# Substitutions in a minibinder against a SWIM-type domain-containing protein

The target is a SWIM-type domain-containing protein from Acidobacteriota.

Target sequence: MIELKSAEQLSKAIARARAGSLFVRFVQFRQFKVENRQNGATYDVNFFVRAGRRFGHCTCKGGERGLACKHIVAAAAVQTGIAAMRRAH

Starting minibinder sequence: SWEKEFKELKDMWSEPIPGFDKVIKKFEKAFSSSVSESELENIDINSPPAKFMLDELLKELKKQ

Computed backbone of the complex, before any changes:
């Protein structure tokens, strides 16, 4: 898992997400499945708070190594959009 | 409740992205009448609403 605090790591992850072919499925608040459409691999993404610190986790190799991966930021963007839509209603 | 979820989302992202609330408001203005919550629940990241969100988040991150 990775603590969500580095603008540099998040920026690099966003660039990779934009360059990829990802499909994001909302499971529930803070839980997503992200598919790489090129190879069909599916990963679990979770967001959580522990002791006042904010974390993301992804089951991909980068996520298991504690890196901000493209899957985490793709899920974050989708969660943000869902929250914005819920607020607008 | 959505209010609690929204507060937690803002608390989670506002530190690394100081303009996070601005991104949410821009998304609402651009897409609230043309995109449904259910469309966002199963979405290609290269679709217009997801692409917009990633691009706006990146813009705010680059202001650091």
């Amino acid at each position: 898992m990775i603590e969500l605090k580095s603008a540099e790591q998040l920026s690099k992850a966003i660039a990779r997400a934009r360059a990829g072919s990802l499909f994001v499925r909302f499971v529930q608040f803070r839980q997503f499945k992200v598919e790489n459409r090129q190879n069909g691999a599916t990963y679990d993404v979770n967001f959580f708070v522990r002791a006042g610190r904010r974390f993301g986790h992804c089951t991909c190799k980068g996520g298991e190594r504690g890196l901000a991966c493209k899957h985490i930021v793709a899920a974050a963007a989708v969660q943000t959009g869902i929250a914005a839509m819920r607020r607008a209603h | 409740s959505w209010e609690k979820e929204f507060k937690e989302l803002k608390d989670m992202w506002s530190e690394p992205i100081p303009g996070f609330d601005k991104v949410i408001k821009k998304f609402e203005k651009a897409f609230s009448s043309s995109v449904s919550e259910s469309e966002l629940e199963n979405i290609d990241i290269n679709s217009p609403p997801a692409k917009f969100m990633l691009d706006e988040l990146l813009k705010e991150l680059k202001k650091q």

All structures and binding effects described here are computed predictions, not experimental measurements.

## 1. E8K/M12I

Predicted affinity decreases with E8K/M12I, both in binder helix 1. Lysine replaces a salt bridge to target R30 with a like charge. The branched isoleucine lies against target F29 and R30, leaving the L4, F47 and R54 surface that methionine reaches. Either substitution could be responsible.

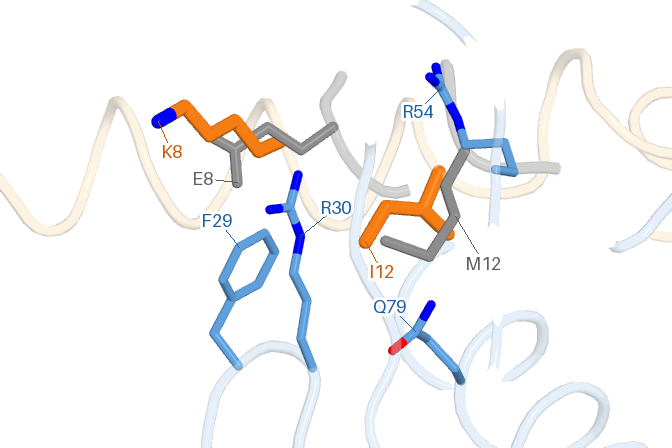
E8K/M12I near target F29, R30 and R54, with the old binder overlaid on the new pose (old side chains gray, new orange, target residues blue). The close-ups each come from a single predicted structure, whose polar contacts are dashed; the text counts only contacts that most of the models share.

## 2. M12L/W13F

M12L/W13F leaves predicted affinity essentially unchanged. In helix 1, leucine holds target F47 and R54 while trading L4 for R30 and V49. Phenylalanine retains target L4, F47 and A76 but misses L10. Similar hydrophobic coverage probably explains the tie, and the starting design remains the baseline.

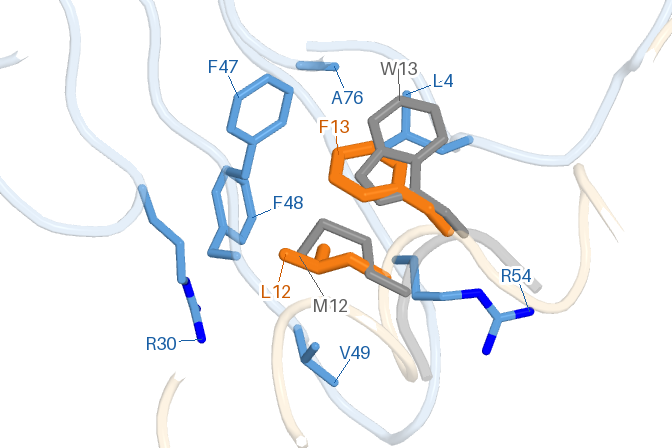
M12L/W13F among target L4, R30, F47, V49, R54 and A76.

## 3. I45E

The I45E candidate is a far poorer predicted binder, with no reliably modelled complex. In the baseline, this loop isoleucine shares a backbone hydrogen bond with target L22 and nestles against L22 and A74. Burying a carboxylate in that nonpolar site is likely costly.

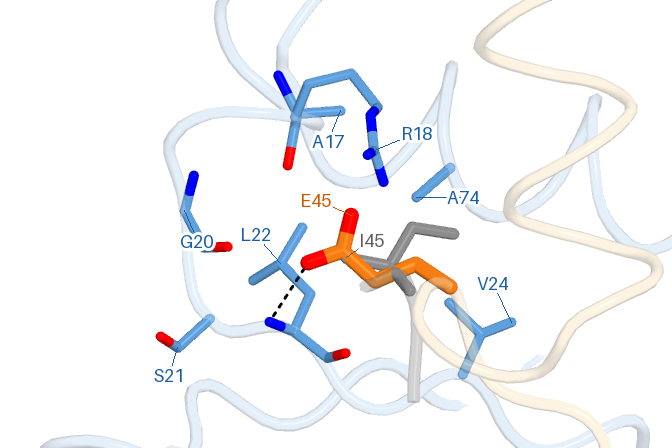
I45E beside target L22, V24 and A74.

## 4. F27G/I43F

F27G/I43F lowers predicted affinity. Glycine removes the helix 2 ring that covers target G81, A84 and M85, and may also loosen the helix. In the binder's strand, F43 keeps the backbone bond to target V24 and the V78 contact, and additionally reaches I82. Lost ring coverage is a plausible cause, although neither substitution is isolated.

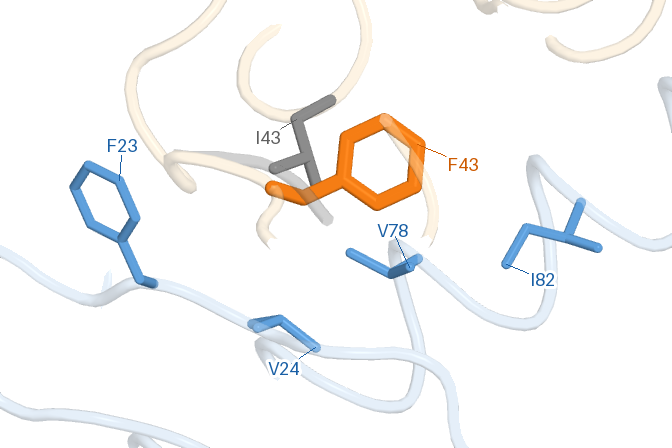
I43F beside target V24, V78 and I82.

## 5. W13F/I43P

Predicted affinity decreases sharply with W13F/I43P. Proline has no amide hydrogen, and the strand's backbone bond to target V24 disappears. Binder F13 now retains only target A76. Since candidate 2 tolerates W13F alongside M12L, disrupted strand pairing is the likelier explanation.

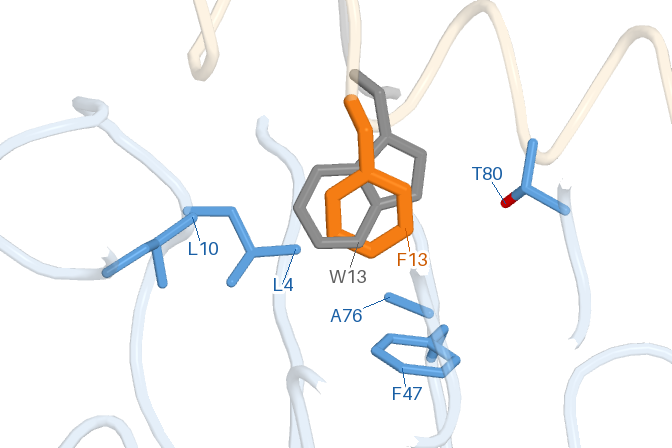
W13F among target L4, L10, F47 and A76.

## 6. D44L/N46M

D44L/N46M gives a much poorer predicted binder. Strand residue 44 exchanges its salt bridge to target R37 for contact with F23, while loop residue 46 loses its hydrogen bond to the target G20 backbone. Hydrophobic side chains seem unable to stand in for this polar pair.

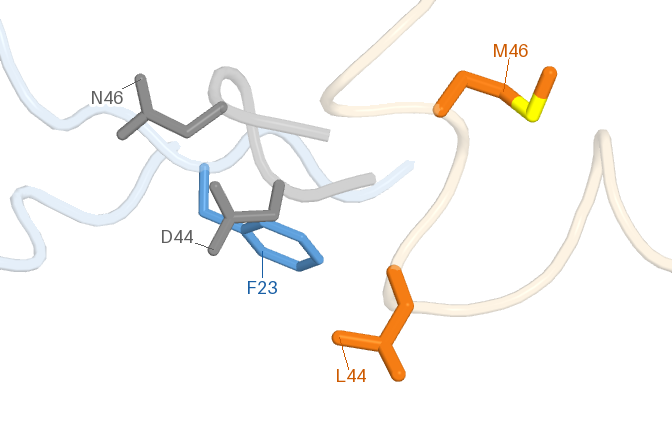
D44L/N46M near target F23, with the old binder overlaid on the new pose.

## 7. F27L/D44L

Predicted affinity falls steeply with F27L/D44L, and the binder's placement becomes uncertain. The substitutions remove the aromatic ring over target G81, A84 and M85 and the charge that pairs with target R37. D44L also appears in candidate 6, which suggests the aspartate matters without proving it.

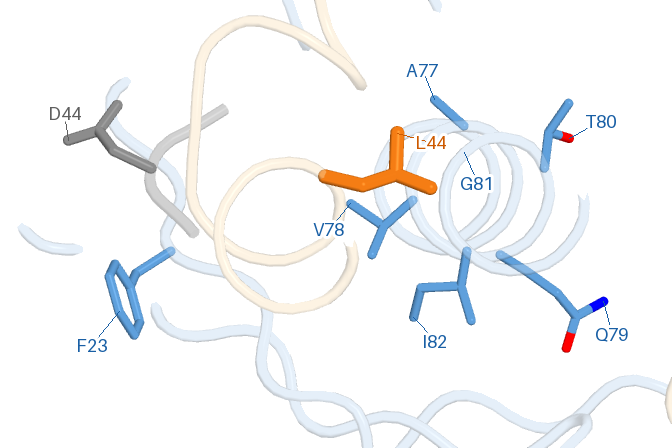
D44L overlaid on the earlier design's pose, with target F23, V78 and I82.

## 8. E28W/N46L

The E28W/N46L candidate is a poorer predicted binder. In helix 2, tryptophan touches target A88 but gives up the R87 salt bridge and A84 contact. Leucine meets target R18 instead of hydrogen bonding to G20. The new contacts apparently do not repay the polar ones lost.

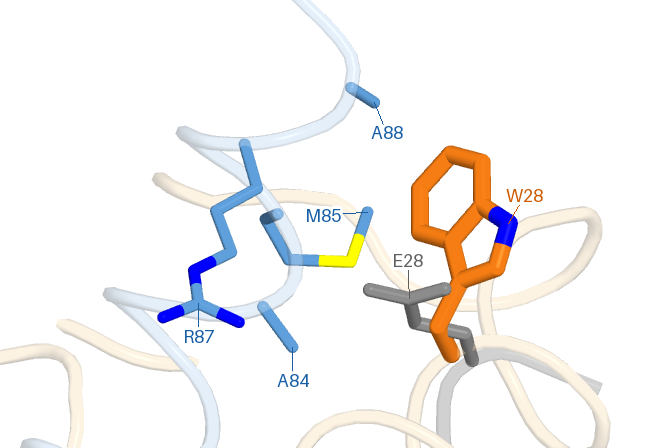
E28W beside target A84, R87 and A88.

## 9. L54S

L54S greatly decreases predicted affinity. The baseline leucine projects from helix 4 against target I14, R18 and A77. A small, polar serine presumably leaves that space unfilled, though no dependable structure is available to confirm this.

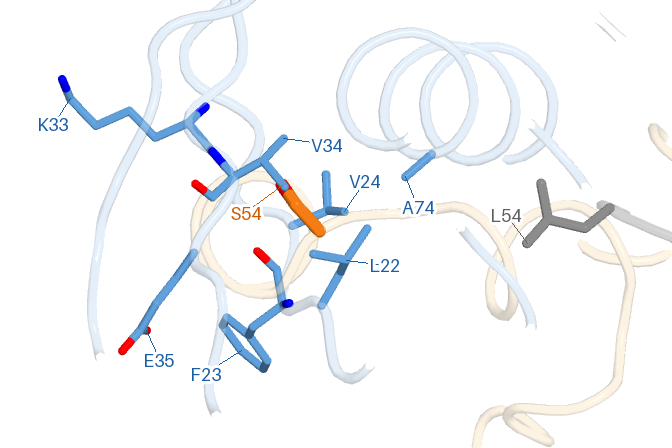
L54S overlaid on the earlier design's pose, with target L22, F23, V24 and A74.

## 10. D21N/M53S

D21N/M53S is a far poorer predicted binder, again without a trustworthy bound structure. Binder D21, in helix 2, has no stable target contact, whereas M53, in helix 4, rests on target A77 and T80. Losing methionine's nonpolar bulk is the simpler explanation, but D21N could contribute indirectly.

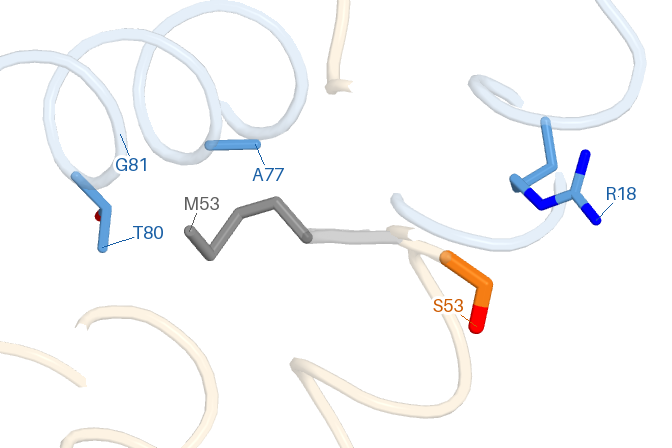
M53S overlaid on the earlier design's pose, with target A77, T80 and G81.

## 11. I43L

Predicted affinity holds steady with I43L, which is not retained. Leucine preserves both the backbone bond to target V24 and the contact with V78, so this strand position appears to accept either aliphatic shape.

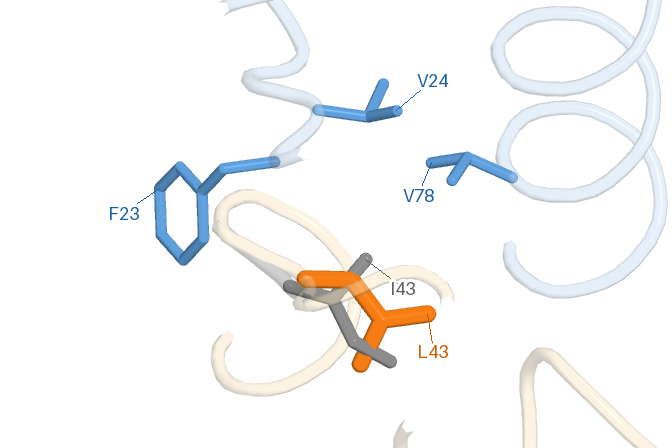
I43L beside target F23, V24 and V78.

## 12. F6Y

F6Y makes no appreciable difference to predicted affinity. The helix 1 ring still lies along target R87 and now also meets A83, with no hydrogen bond to the target from the added hydroxyl. The baseline is still the starting design.

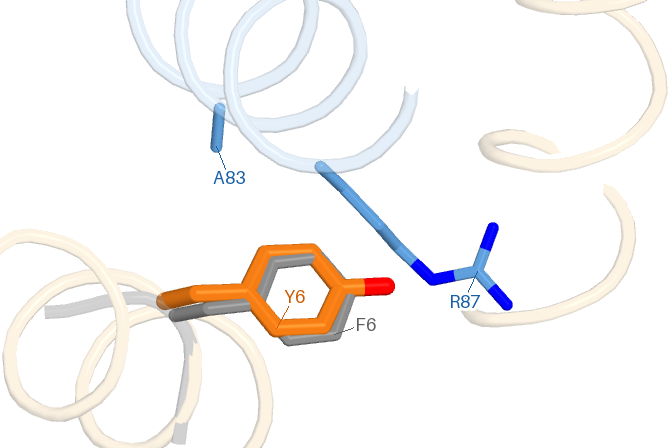
F6Y beside target A83 and R87.

## 13. P16A

Predicted affinity increases with P16A, which becomes the baseline. Alanine keeps contact with target K5 and loses L10, while neighbouring binder E15 gains a salt bridge to K5, despite also approaching the like-charged target E3. Removing proline may let this end of helix 1 settle more favorably.

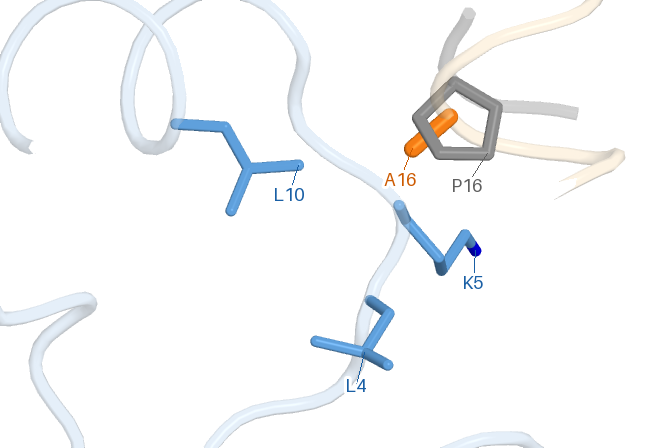
P16A beside target L4, K5 and L10.

## 14. A16L/E28R

A16L/E28R roughly matches the new baseline in predicted affinity and is not carried forward. Leucine touches target K5 as alanine does. Arginine turns the salt bridge with target R87 into a like-charge encounter, but hydrogen bonds to the A84 backbone, which may compensate.

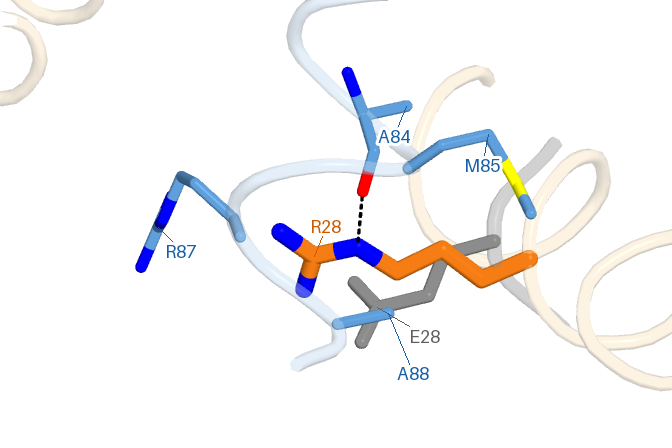
E28R beside target A84, R87 and A88.

## 15. E37D

E37D yields a poorer predicted binder. The shorter helix 3 side chain keeps its salt bridge to target R86 but no longer reaches I82, and binder E41 pairs with R86 in place of binder E5. Length therefore seems to matter even when charge is conserved.

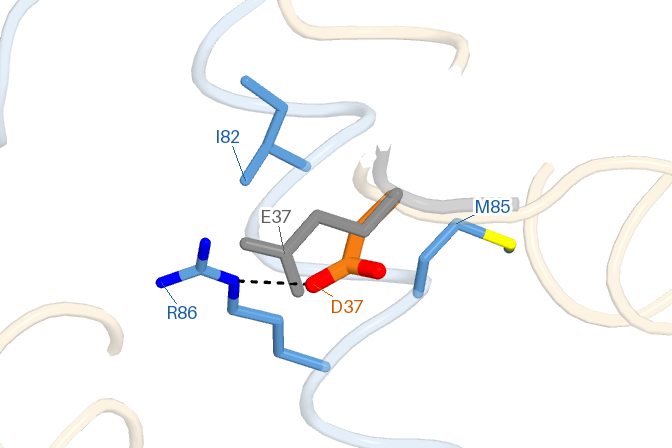
E37D beside target I82, M85 and R86.

## 16. F6Y/E8M

F6Y/E8M is a better predicted binder, and both substitutions join P16A in the baseline. Tyrosine stays against target R87, and methionine keeps target F29 while surrendering the R30 salt bridge. Binder D11 gains a salt bridge to target R54. A nonpolar neighbour may suit the F29 ring, and F6Y alone is neutral in candidate 12, but E8M is not tested separately.

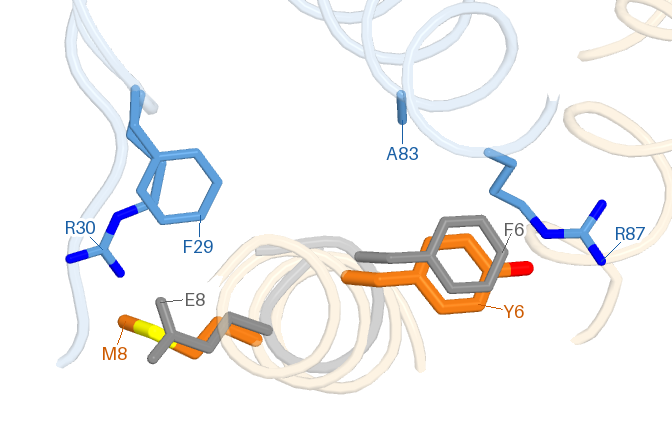
F6Y/E8M among target F29, R30, A83 and R87.

## 17. Y6F/D11E

Y6F/D11E causes a large decrease in predicted affinity. In helix 1, glutamate keeps the backbone hydrogen bond to target R54 but loses the salt bridge. Phenylalanine contacts target A83 and R87, while binder M8 and L9 leave target F29, suggesting a shift along the helix.

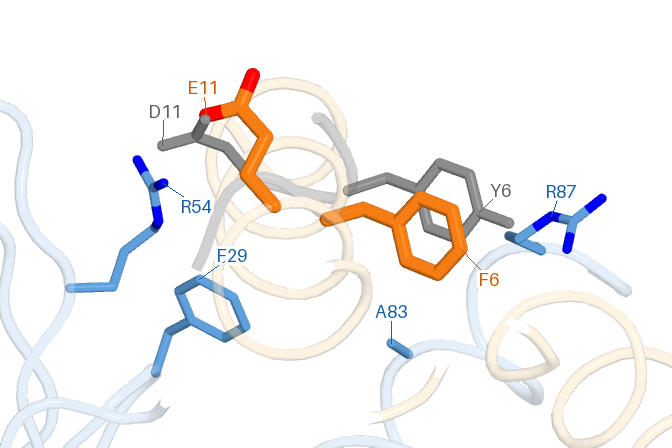
Y6F/D11E among target F29, R54, A83 and R87.

## 18. D11E

With D11E alone, predicted affinity decreases. The salt bridge to target R54 again disappears, probably because the longer side chain misplaces its carboxylate. The decrease is milder than in candidate 17, implying that binder Y6 helps in this setting. The baseline keeps D11.

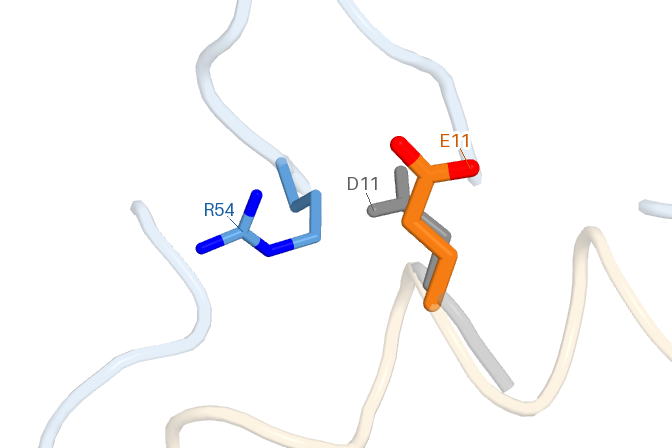
D11E beside target R54.

## 19. F20Y/S32H

F20Y/S32H increases predicted affinity and is carried forward. In helix 2, tyrosine maintains the ring's contact with target T80 and adds a hydrogen bond to it. The loop histidine only grazes target M85 and A88, whereas serine rests against M85. The new hydrogen bond is the more plausible benefit, though the two effects are not separated.

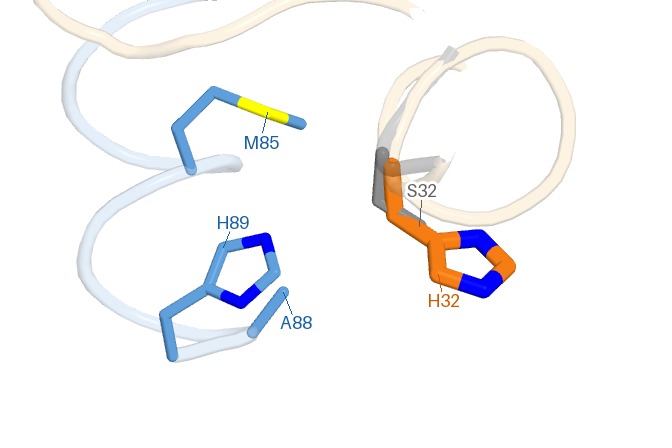
S32H near target M85, A88 and H89.

## The final design and what the predictions favor

Candidate 19, carrying F6Y/E8M/P16A/F20Y/S32H, is the best overall. It is a far better predicted binder than the start, and its interface is modelled with confidence.

Final sequence: SWEKEYKMLKDMWSEAIPGYDKVIKKFEKAFHSSVSESELENIDINSPPAKFMLDELLKELKKQ

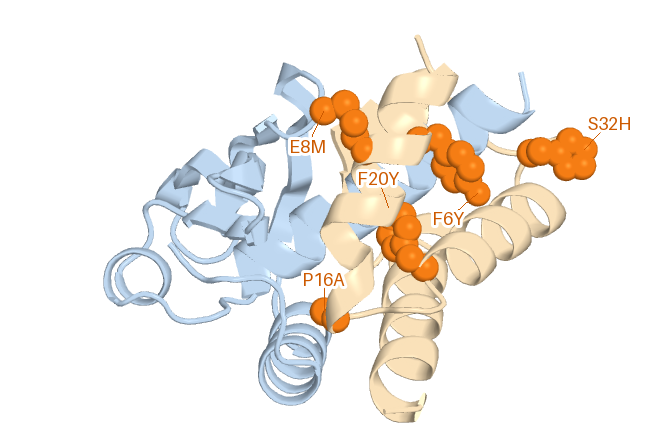
The final complex, with the target pale blue, the binder pale orange and side chains that differ from the start as orange spheres.

The predictions favor a binder with nonpolar side chains along the target helix containing A74 to M85. Hydrophobic residues at binder positions 45 and 54 have the most direct support, while the evidence for F27 and M53 comes from paired substitutions. Binder position 43 suits isoleucine or leucine with its backbone paired to target V24, and positions 12 and 13 accept a hydrophobic and an aromatic residue near target F47.

Around this core, the predictions favor accurately placed polar groups: binder D11 at target R54, binder E37 at target R86, and probably binder D44 and N46 at target R37 and G20. Alanine is preferred to proline at binder position 16, and the binder pairs Y6/M8 and Y20/H32 each raise predicted affinity. The changes to avoid are charged or small polar residues at the hydrophobic anchors, altered lengths of the acids at 11 and 37, and, on paired evidence, proline in the strand or nonpolar replacements at 44 and 46.